# Side-chain swaps in a minibinder against ribonuclease VapC

A tryptophan marks the helical part of this site on the bacterial ribonuclease VapC, where aromatic and aliphatic side chains share the surface with many acidic ones.

Target sequence: MRLPDVNLLLYAVDESSPRFEQAHPWVEGMFGGTETVAMAWTVALAFVRLTTKRTIMTDPYSVDEALDVVDGWLARPNVVVAHPTDRHAAVLRELLAPLGTGGNLTTDAHLAALAIEHGAELCSCDADFSRFAGLRWRDPLKAS

Starting binder sequence: SDAEDEGLTPEQLDAKVRRLFRWLRRVIPSFQGNNIWAKVFLRRAFRRAQRVYKFMLRLGVASEDVRREFRILRRAYRRVMAQ

Backbone model:
Amino acid sequence: MRLPDVNLLLYAVDESSPRFEQAHPWVEGMFGGTETVAMAWTVALAFVRLTTKRTIMTDPYSVDEALDVVDGWLARPNVVVAHPTDRHAAVLRELLAPLGTGGNLTTDAHLAALAIEHGAELCSCDADFSRFAGLRWRDPLKAS
Amino acid sequence: SDAEDEGLTPEQLDAKVRRLFRWLRRVIPSFQGNNIWAKVFLRRAFRRAQRVYKFMLRLGVASEDVRREFRILRRAYRRVMAQ
């Protein structure tokens, strides 16, 4: 089971990105494959927010276009929604307490907690995820 | 955007439109029917290429080769989007 971060999805839909050529086939293979993909609504909402911003996208998406993309992903047979479990608040505390800070890491910790609760590998290009104990994290665009 | 393209030389516009055409040639054949995100993505990619192409036509800098390639791509695009 894989749980994608929003940055991978953004790279995959923006041919002007320097990461596009690596991200597009990987994301297409993820949604087109048989391994379960766990989608978080925080990722879907970030996708809509960021693709509709002129400061992020050279050719911004309309809200309807961005939501149509999200609908297309959620309709895939291998896609499930990763909802917080009853353990979510406890898992968040376990992730954030050793770091001694929240701030910008709070949203990342939420995503990391979802991945842990669902037994998913978090797929992200953001090395900050390496800071969360007990998280399985991979950068799918980095050569290994 | 049209503003970004207005600053380009004819050679830069030609390179840009050919890059967009190569990308469409890769994506159109891989299109799989009822995949709605692929339709949104393909429509946006085609509109970007069409915008640059139409700007080149207005400037009189679209070569016969570029015009022919656009007609081929437009036909393939319309066939896929009609599914």
């Amino acid at each position: 089971m894989r749980l994608p971060d929003v940055n991978l999805l953004l790279y995959a839909v923006d041919e002007s990105s320097p990461r596009f050529e690596q991200a597009h086939p990987w994301v297409e293979g993820m949604f087109g494959g048989t391994e379960t993909v766990a989608m978080a609504w925080t990722v879907a909402l970030a996708f809509v927010r960021l693709t509709t911003k002129r400061t992020i996208m050279t050719d911004p998406y309309s809200v309807d276009e961005a939501l149509d993309v999200v609908d297309g992903w959620l309709a895939r047979p291998n896609v499930v929604v990763a909802h917080p479990t009853d353990r979510h608040a406890a898992v968040l505390r376990e992730l954030l307490a050793p770091l001694g800070t929240g701030g910008n890491l709070t949203t990342d910790a939420h995503l990391a907690a979802l991945a842990i609760e669902h037994g998913a590998e978090l797929c992200s290009c953001d090395a900050d995820f390496s800071r969360f104990a007990g998280l399985r994290w991979r950068d799918p665009l980095k050569a290994s | 955007s049209d503003a970004e393209d207005e600053g380009l030389t004819p050679e830069q516009l030609d390179a840009k439109v050919r890059r967009l055409f190569r990308w469409l040639r890769r994506v159109i054949p891989s299109f799989q029917g009822n995949n709605i995100w692929a339709k949104v993505f393909l429509r946006r990619a085609f509109r970007r290429a069409q915008r640059v192409y139409k700007f080149m036509l207005r400037l009189g800098v679209a070569s016969e080769d570029v015009r022919r390639e656009f007609r081929i791509l437009r036909r393939a695009y319309r066939r896929v989007m009609a599914q």

Every structure and outcome here is computed, with no laboratory measurement behind it.

The 83-residue binder meets the target mainly through its second and third helices. At the start, binder Trp23, Trp37, Val40 and Phe41 cover a patch that includes target Val13, Phe20, His24, Val69 and Trp73, while binder arginines pair with target Glu15, Glu21, Asp59 and Glu65. Each design is made from the running best and compared with it, and every swap names a binder position.

## The acidic rim and the hydrophobic patch

With p.Arg43Gln, the binder is expected to bind about as tightly as the starting design. Arg43, in binder helix 3, only grazes target Glu65, and glutamine finds no lasting partner. The charge here appears dispensable, but the swap offers no advantage and the start remains the running best.

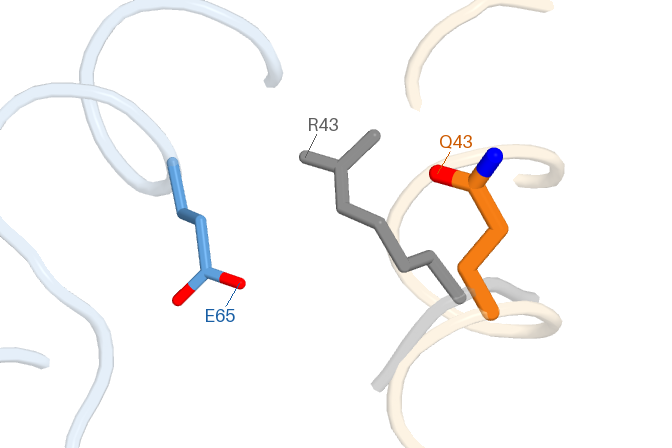
The p.Arg43Gln swap beside target Glu65, with the old side chain in gray, the new one in orange and the target in blue. Throughout, dashed lines are the polar contacts of just the one model drawn; the discussion ignores those that don't recur across predictions.

Predicted binding under p.Trp23Ile is improved. In binder helix 2, tryptophan rests against target Phe20, whereas isoleucine meets both Phe20 and Glu15. Binder Arg19 also gains a hydrogen bond to the target Glu15 backbone, and binder Trp37 reaches target Val27. A smaller hydrophobic side chain may let the helices settle more snugly. The swap is carried forward.

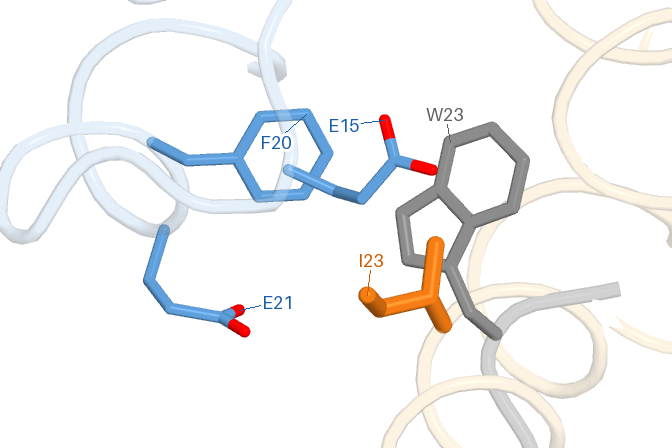
The p.Trp23Ile swap with target Glu15, Phe20 and Glu21.

The p.Arg44Trp swap is predicted to leave the binder far less able to bind. From helix 3, Arg44 forms salt bridges with target Asp59 and Glu65 and hydrogen bonds to the backbone of target Asp59 and Pro60. Tryptophan keeps the contact with target Tyr61 and lies against Glu15 and Asp59, but the polar links vanish. A neutral ring apparently cannot replace arginine's charge and hydrogen-bond donors.

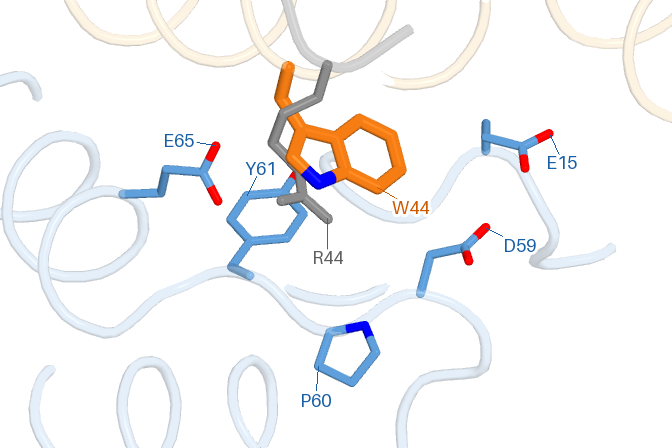
The p.Arg44Trp swap with target Glu15, Asp59, Pro60, Tyr61 and Glu65.

With p.Arg26Trp + p.Phe41Tyr + p.Arg48Gly, the binder is expected to bind much less tightly. Beforehand, binder Arg26 and Arg48 pair with target Glu21 and Glu15 respectively, and binder Phe41 sits against target Val13, Phe20 and His24. The new complex cannot be modelled reliably. Lost charges, a hydroxyl in a hydrophobic patch and a flexible glycine in a helix are all plausible costs, but this design cannot separate them.

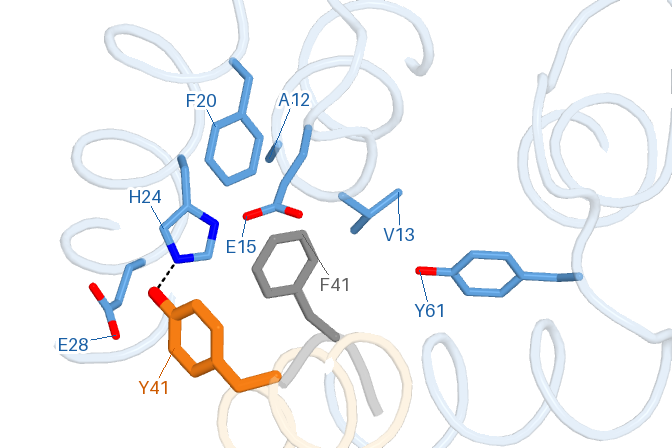
The p.Phe41Tyr swap among target residues including Val13, Phe20 and His24.

Modelled binding under p.Val40Phe is severely impaired. Val40, in binder helix 3, fits against target Val69, while the phenylalanine design has no dependable placement on the target. The ring may be too large for the space between the helices.

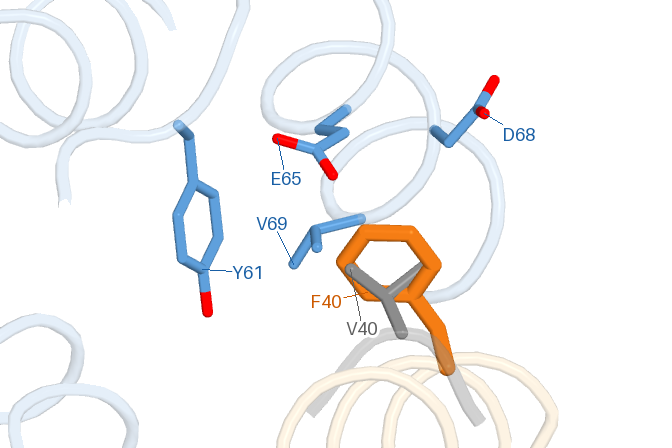
The p.Val40Phe swap with target Tyr61, Glu65, Asp68 and Val69.

## Outlying positions on helices 1 and 2

The p.Ser30Tyr variant is predicted to be less able to bind the target. Ser30, in binder helix 2, lightly brushes target Glu28, and tyrosine leans on target Pro25 instead. The contacts do not explain the decline, though they show that an added aromatic contact need not help.

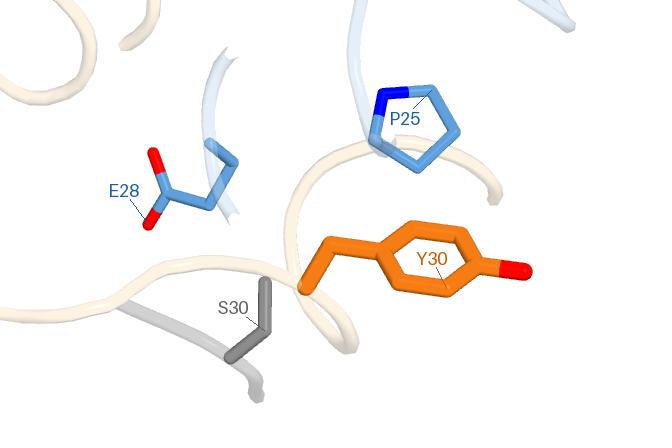
The p.Ser30Tyr swap with target Pro25 and Glu28.

With p.Glu4His, the binder is expected to bind less tightly. Glu4, in binder helix 1, makes only glancing contact with target Thr58, and histidine holds no stable contact. So small a difference at the interface leaves the result unexplained.

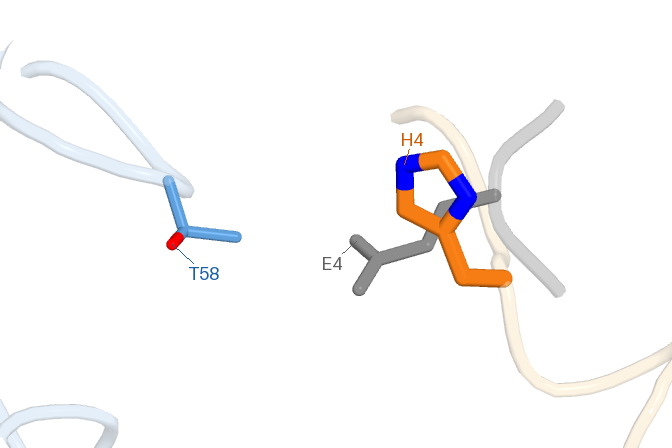
The p.Glu4His swap near target Thr58.

## Helix 3 and its surroundings

Computed binding under p.Phe41Gly is greatly impaired. Removing the ring gives up the contacts with target Val13, Phe20 and His24, leaving only a faint approach to target Tyr61. Binder Arg19 loses its hydrogen bond to target Glu15, and binder Trp37 parts from target His24. Glycine probably leaves a cavity and may also loosen helix 3.

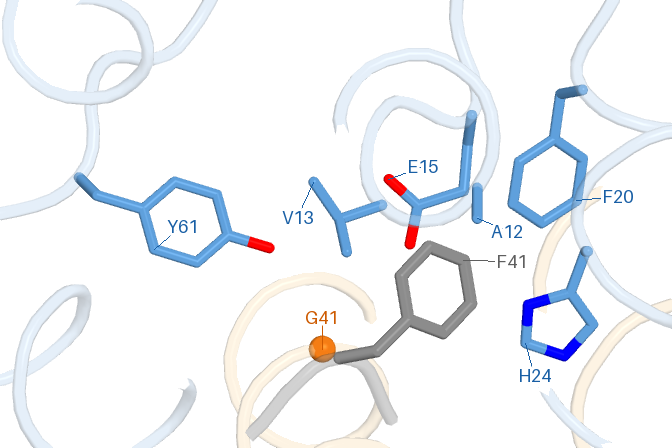
The p.Phe41Gly swap among target residues including Val13, Phe20, His24 and Tyr61.

The p.Asn35Arg + p.Ala45Lys + p.Arg48Ser design is predicted to be less able to bind. Binder loop residue Asn35 only skims target Arg76. Arginine there forms a salt bridge with target Glu28 and hydrogen bonds to the backbone of target Glu28 and Gly32, but brings its positive charge close to Arg76. In binder helix 3, Lys45 takes over the salt bridge to target Glu15 that position 48 gives up. Charge repulsion or serine's weaker preference for helices could outweigh the new bonds, but no swap can be singled out.

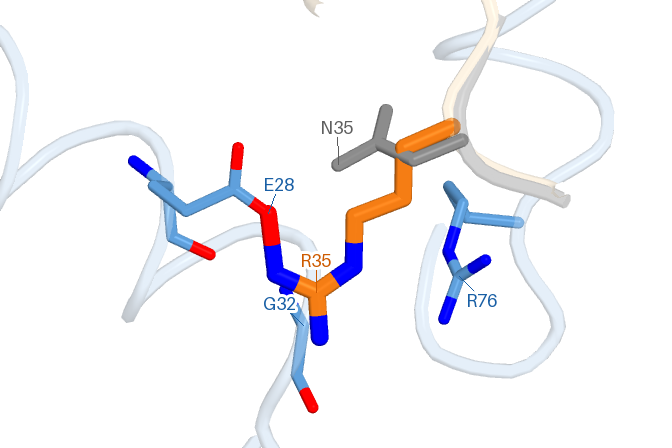
The p.Asn35Arg swap with target Glu28, Gly32 and Arg76.

With p.Glu4Asp, back in helix 1, the binder is expected to bind less tightly. Aspartate keeps the negative charge but, like histidine, loses the marginal contact with target Thr58. Charge alone therefore seems insufficient. Glutamate suits helices better than either replacement, which may matter, although the contacts give no clear cause.

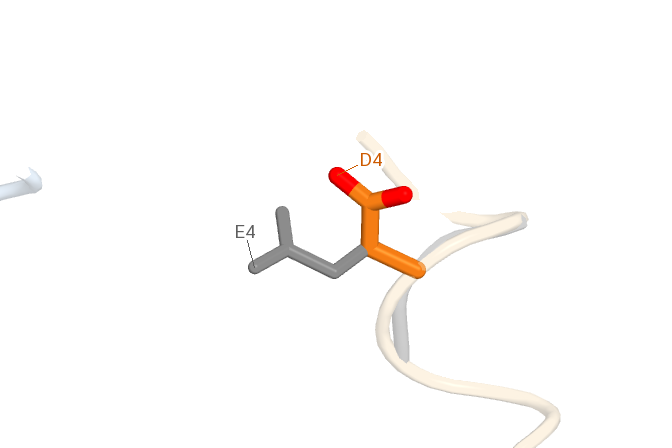
The p.Glu4Asp swap, with the old binder overlaid on the new pose and no target residue near enough to draw.

Predicted binding under p.Phe41Val is greatly improved. Valine touches target Val13, Phe20 and His24, just as phenylalanine does. The gains appear elsewhere: binder Arg19 adds a hydrogen bond to the target Ser17 backbone, and binder Trp37 reaches target Phe31. Read alongside the glycine design and the mixed design containing tyrosine, this suggests that the position needs hydrophobic filling compact enough to let its neighbours settle. Val41 joins Ile23 in the running best.

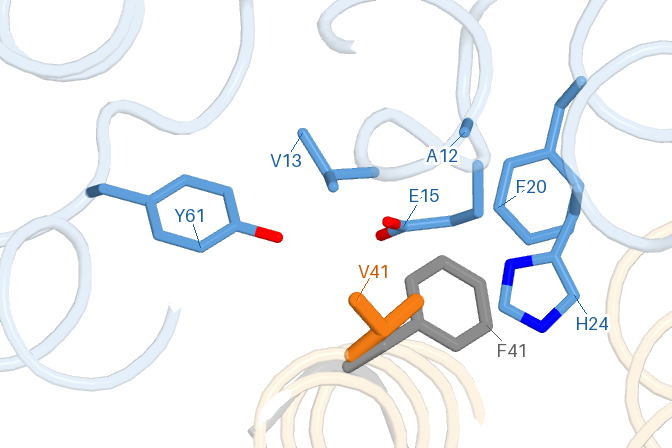
The p.Phe41Val swap among target residues including Val13, Phe20 and His24.

The p.Arg51Pro swap is predicted to leave the binder less able to bind. Arg51 forms a salt bridge with target Asp59, whereas proline has no persistent partner. Although some contacts form elsewhere, binder Arg19 loses its hydrogen bonds to the target backbone and binder Trp37 loses target Val13. Proline lacks the backbone hydrogen that helices rely on, so it may distort helix 3 as well as removing a charge.

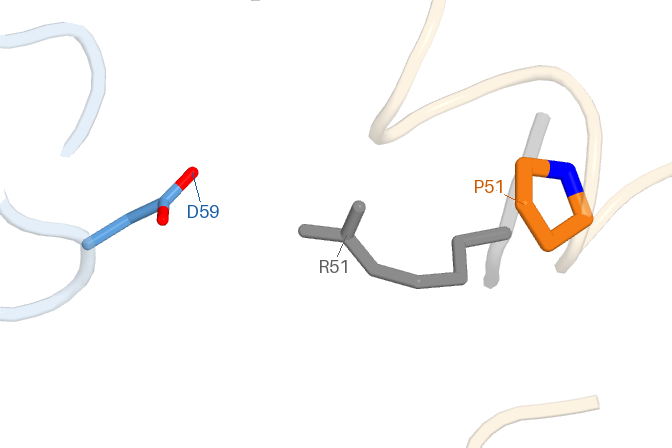
The p.Arg51Pro swap beside target Asp59.

With p.Ala45Thr, the binder is expected to bind about as tightly as the running best. Either side chain lies against target Glu15. Nearby, target His24 trades its contact with binder Val41 for one with binder Val27. The slightly larger residue seems to fit without benefit, and alanine stays.

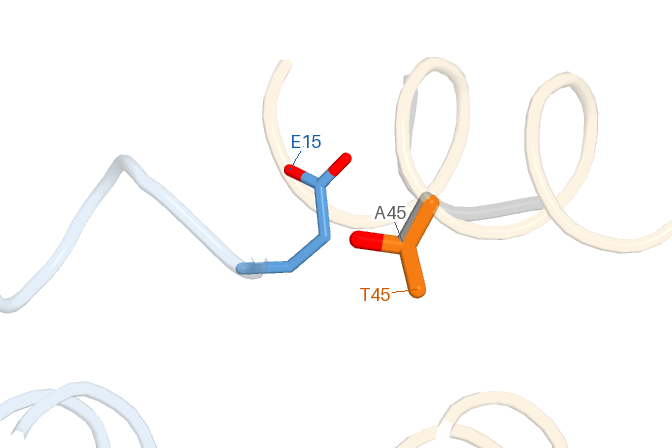
The p.Ala45Thr swap beside target Glu15.

## Around the target's glutamates

Modelled binding under p.Asp5Leu + p.Ser30Arg + p.Arg48Ala is improved. Neither residue at binder position 5, in helix 1, engages the target steadily. Binder Arg30 turns a faint contact with target Glu28 into a salt bridge. Binder Ala48 sits against target Glu15, which Arg48 scarcely reaches in the running best. Salt bridges also appear from binder Arg19 to target Glu21 and from binder Arg47 to target Glu65. Better charge pairing is a plausible cause, but no swap is isolated, and all three are carried forward.

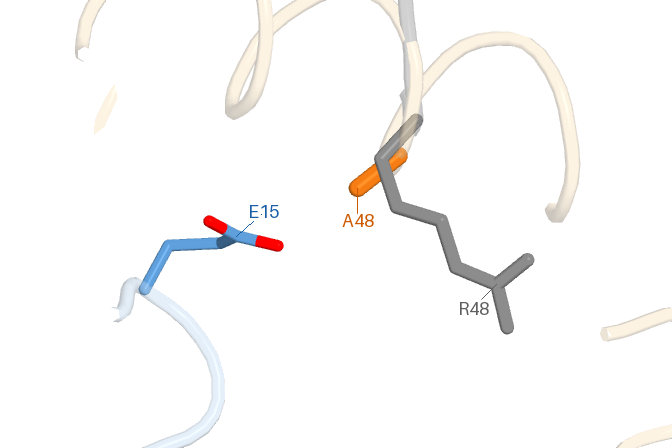
The p.Arg48Ala swap beside target Glu15.

The p.Arg22His variant is predicted to be about as able to bind as the running best. Histidine gives up the salt bridge from this helix 2 position to target Glu21 without finding another partner, and binder Arg26 loses its bridge too. Binder Arg19 still pairs with that glutamate, which may cushion the loss. Arg22 is retained.

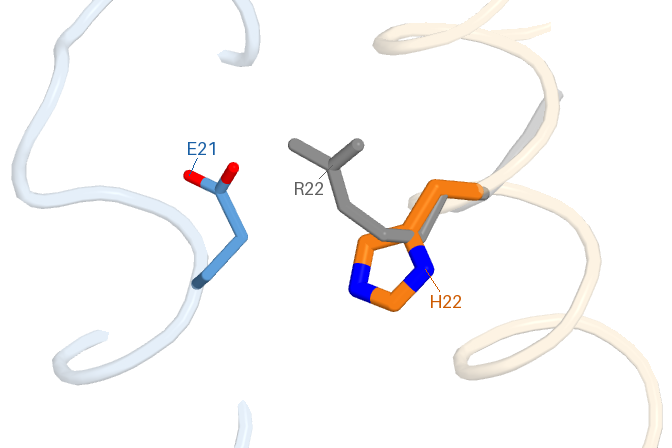
The p.Arg22His swap beside target Glu21.

With p.Arg26Lys, the binder is expected to bind roughly as tightly. Lysine maintains the salt bridge from helix 2 to target Glu21, although binder Arg19 loses its own. Either positive side chain appears to serve, and the running best is unchanged.

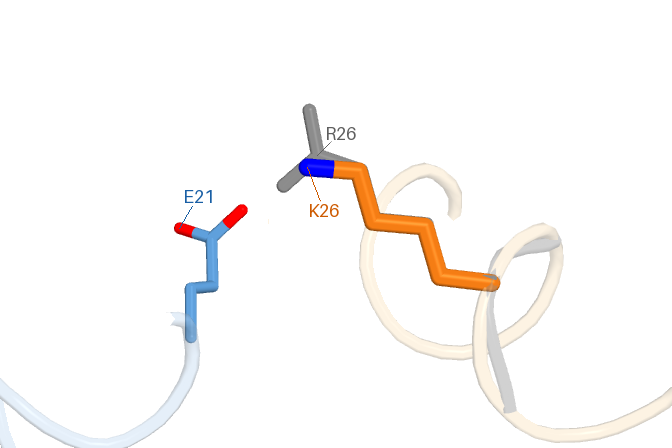
The p.Arg26Lys swap beside target Glu21.

Computed binding under p.Asn35Met is essentially preserved. The binder's loop asparagine has no consistent partner, while methionine lies across target Glu28, Phe31 and Gly32, and the binder Asn34 backbone gains a hydrogen bond to target Arg76. However, binder Val40 and Arg47 lose their contacts with target Glu65. The gains and losses may cancel, and the swap is not kept.

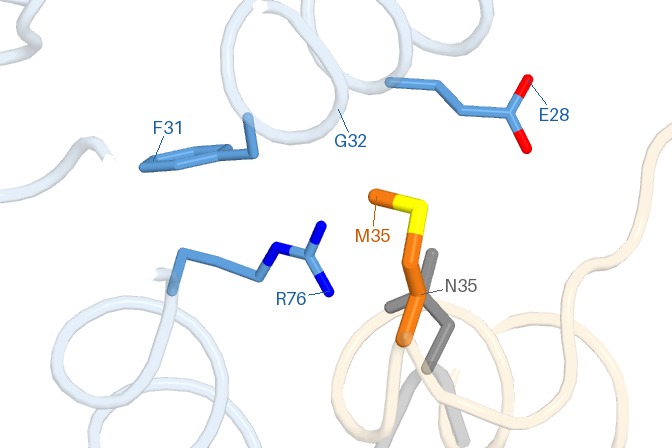
The p.Asn35Met swap with target Glu28, Phe31, Gly32 and Arg76.

## The interface as a whole

The best design overall carries p.Asp5Leu + p.Trp23Ile + p.Ser30Arg + p.Phe41Val + p.Arg48Ala. It is predicted to bind far better than the start, and its interface is modelled with confidence.

Final binder sequence: SDAELEGLTPEQLDAKVRRLFRILRRVIPRFQGNNIWAKVVLRRAFRAAQRVYKFMLRLGVASEDVRREFRILRRAYRRVMAQ

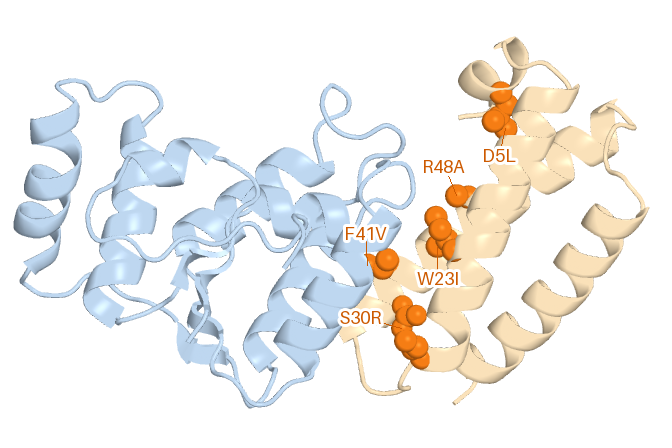
The final complex, with the target in pale blue, the binder in pale orange and side chains that differ from the start as orange spheres.

The predictions favor a hydrophobic centre with compact side chains around one large ring. Binder Trp37, never itself varied, spans a surface that includes target His24, Val27, Phe31, Val69 and Trp73. At binder positions 23, 40 and 41, isoleucine, valine and valine respectively fare better than the aromatic alternatives.

Around that centre, the predictions favor positive charges facing the target's acids. The strongest case is binder Arg44, which links target Asp59 and Glu65. Binder Arg19, Arg22 and Arg26 share target Glu21, with some latitude at positions 22 and 26, while binder Arg30 and Arg47 pair with target Glu28 and Glu65 respectively. Alanine suffices at binder positions 45 and 48, opposite target Glu15, and glutamate is preferred at binder position 4 for unclear reasons.

The binder changes to avoid, on these predictions, are aromatic bulk at positions 23, 30, 40, 41 and 44, glycine at 41 and proline at 51. Extra contacts from loop position 35 bring no predicted gain in either design that makes them.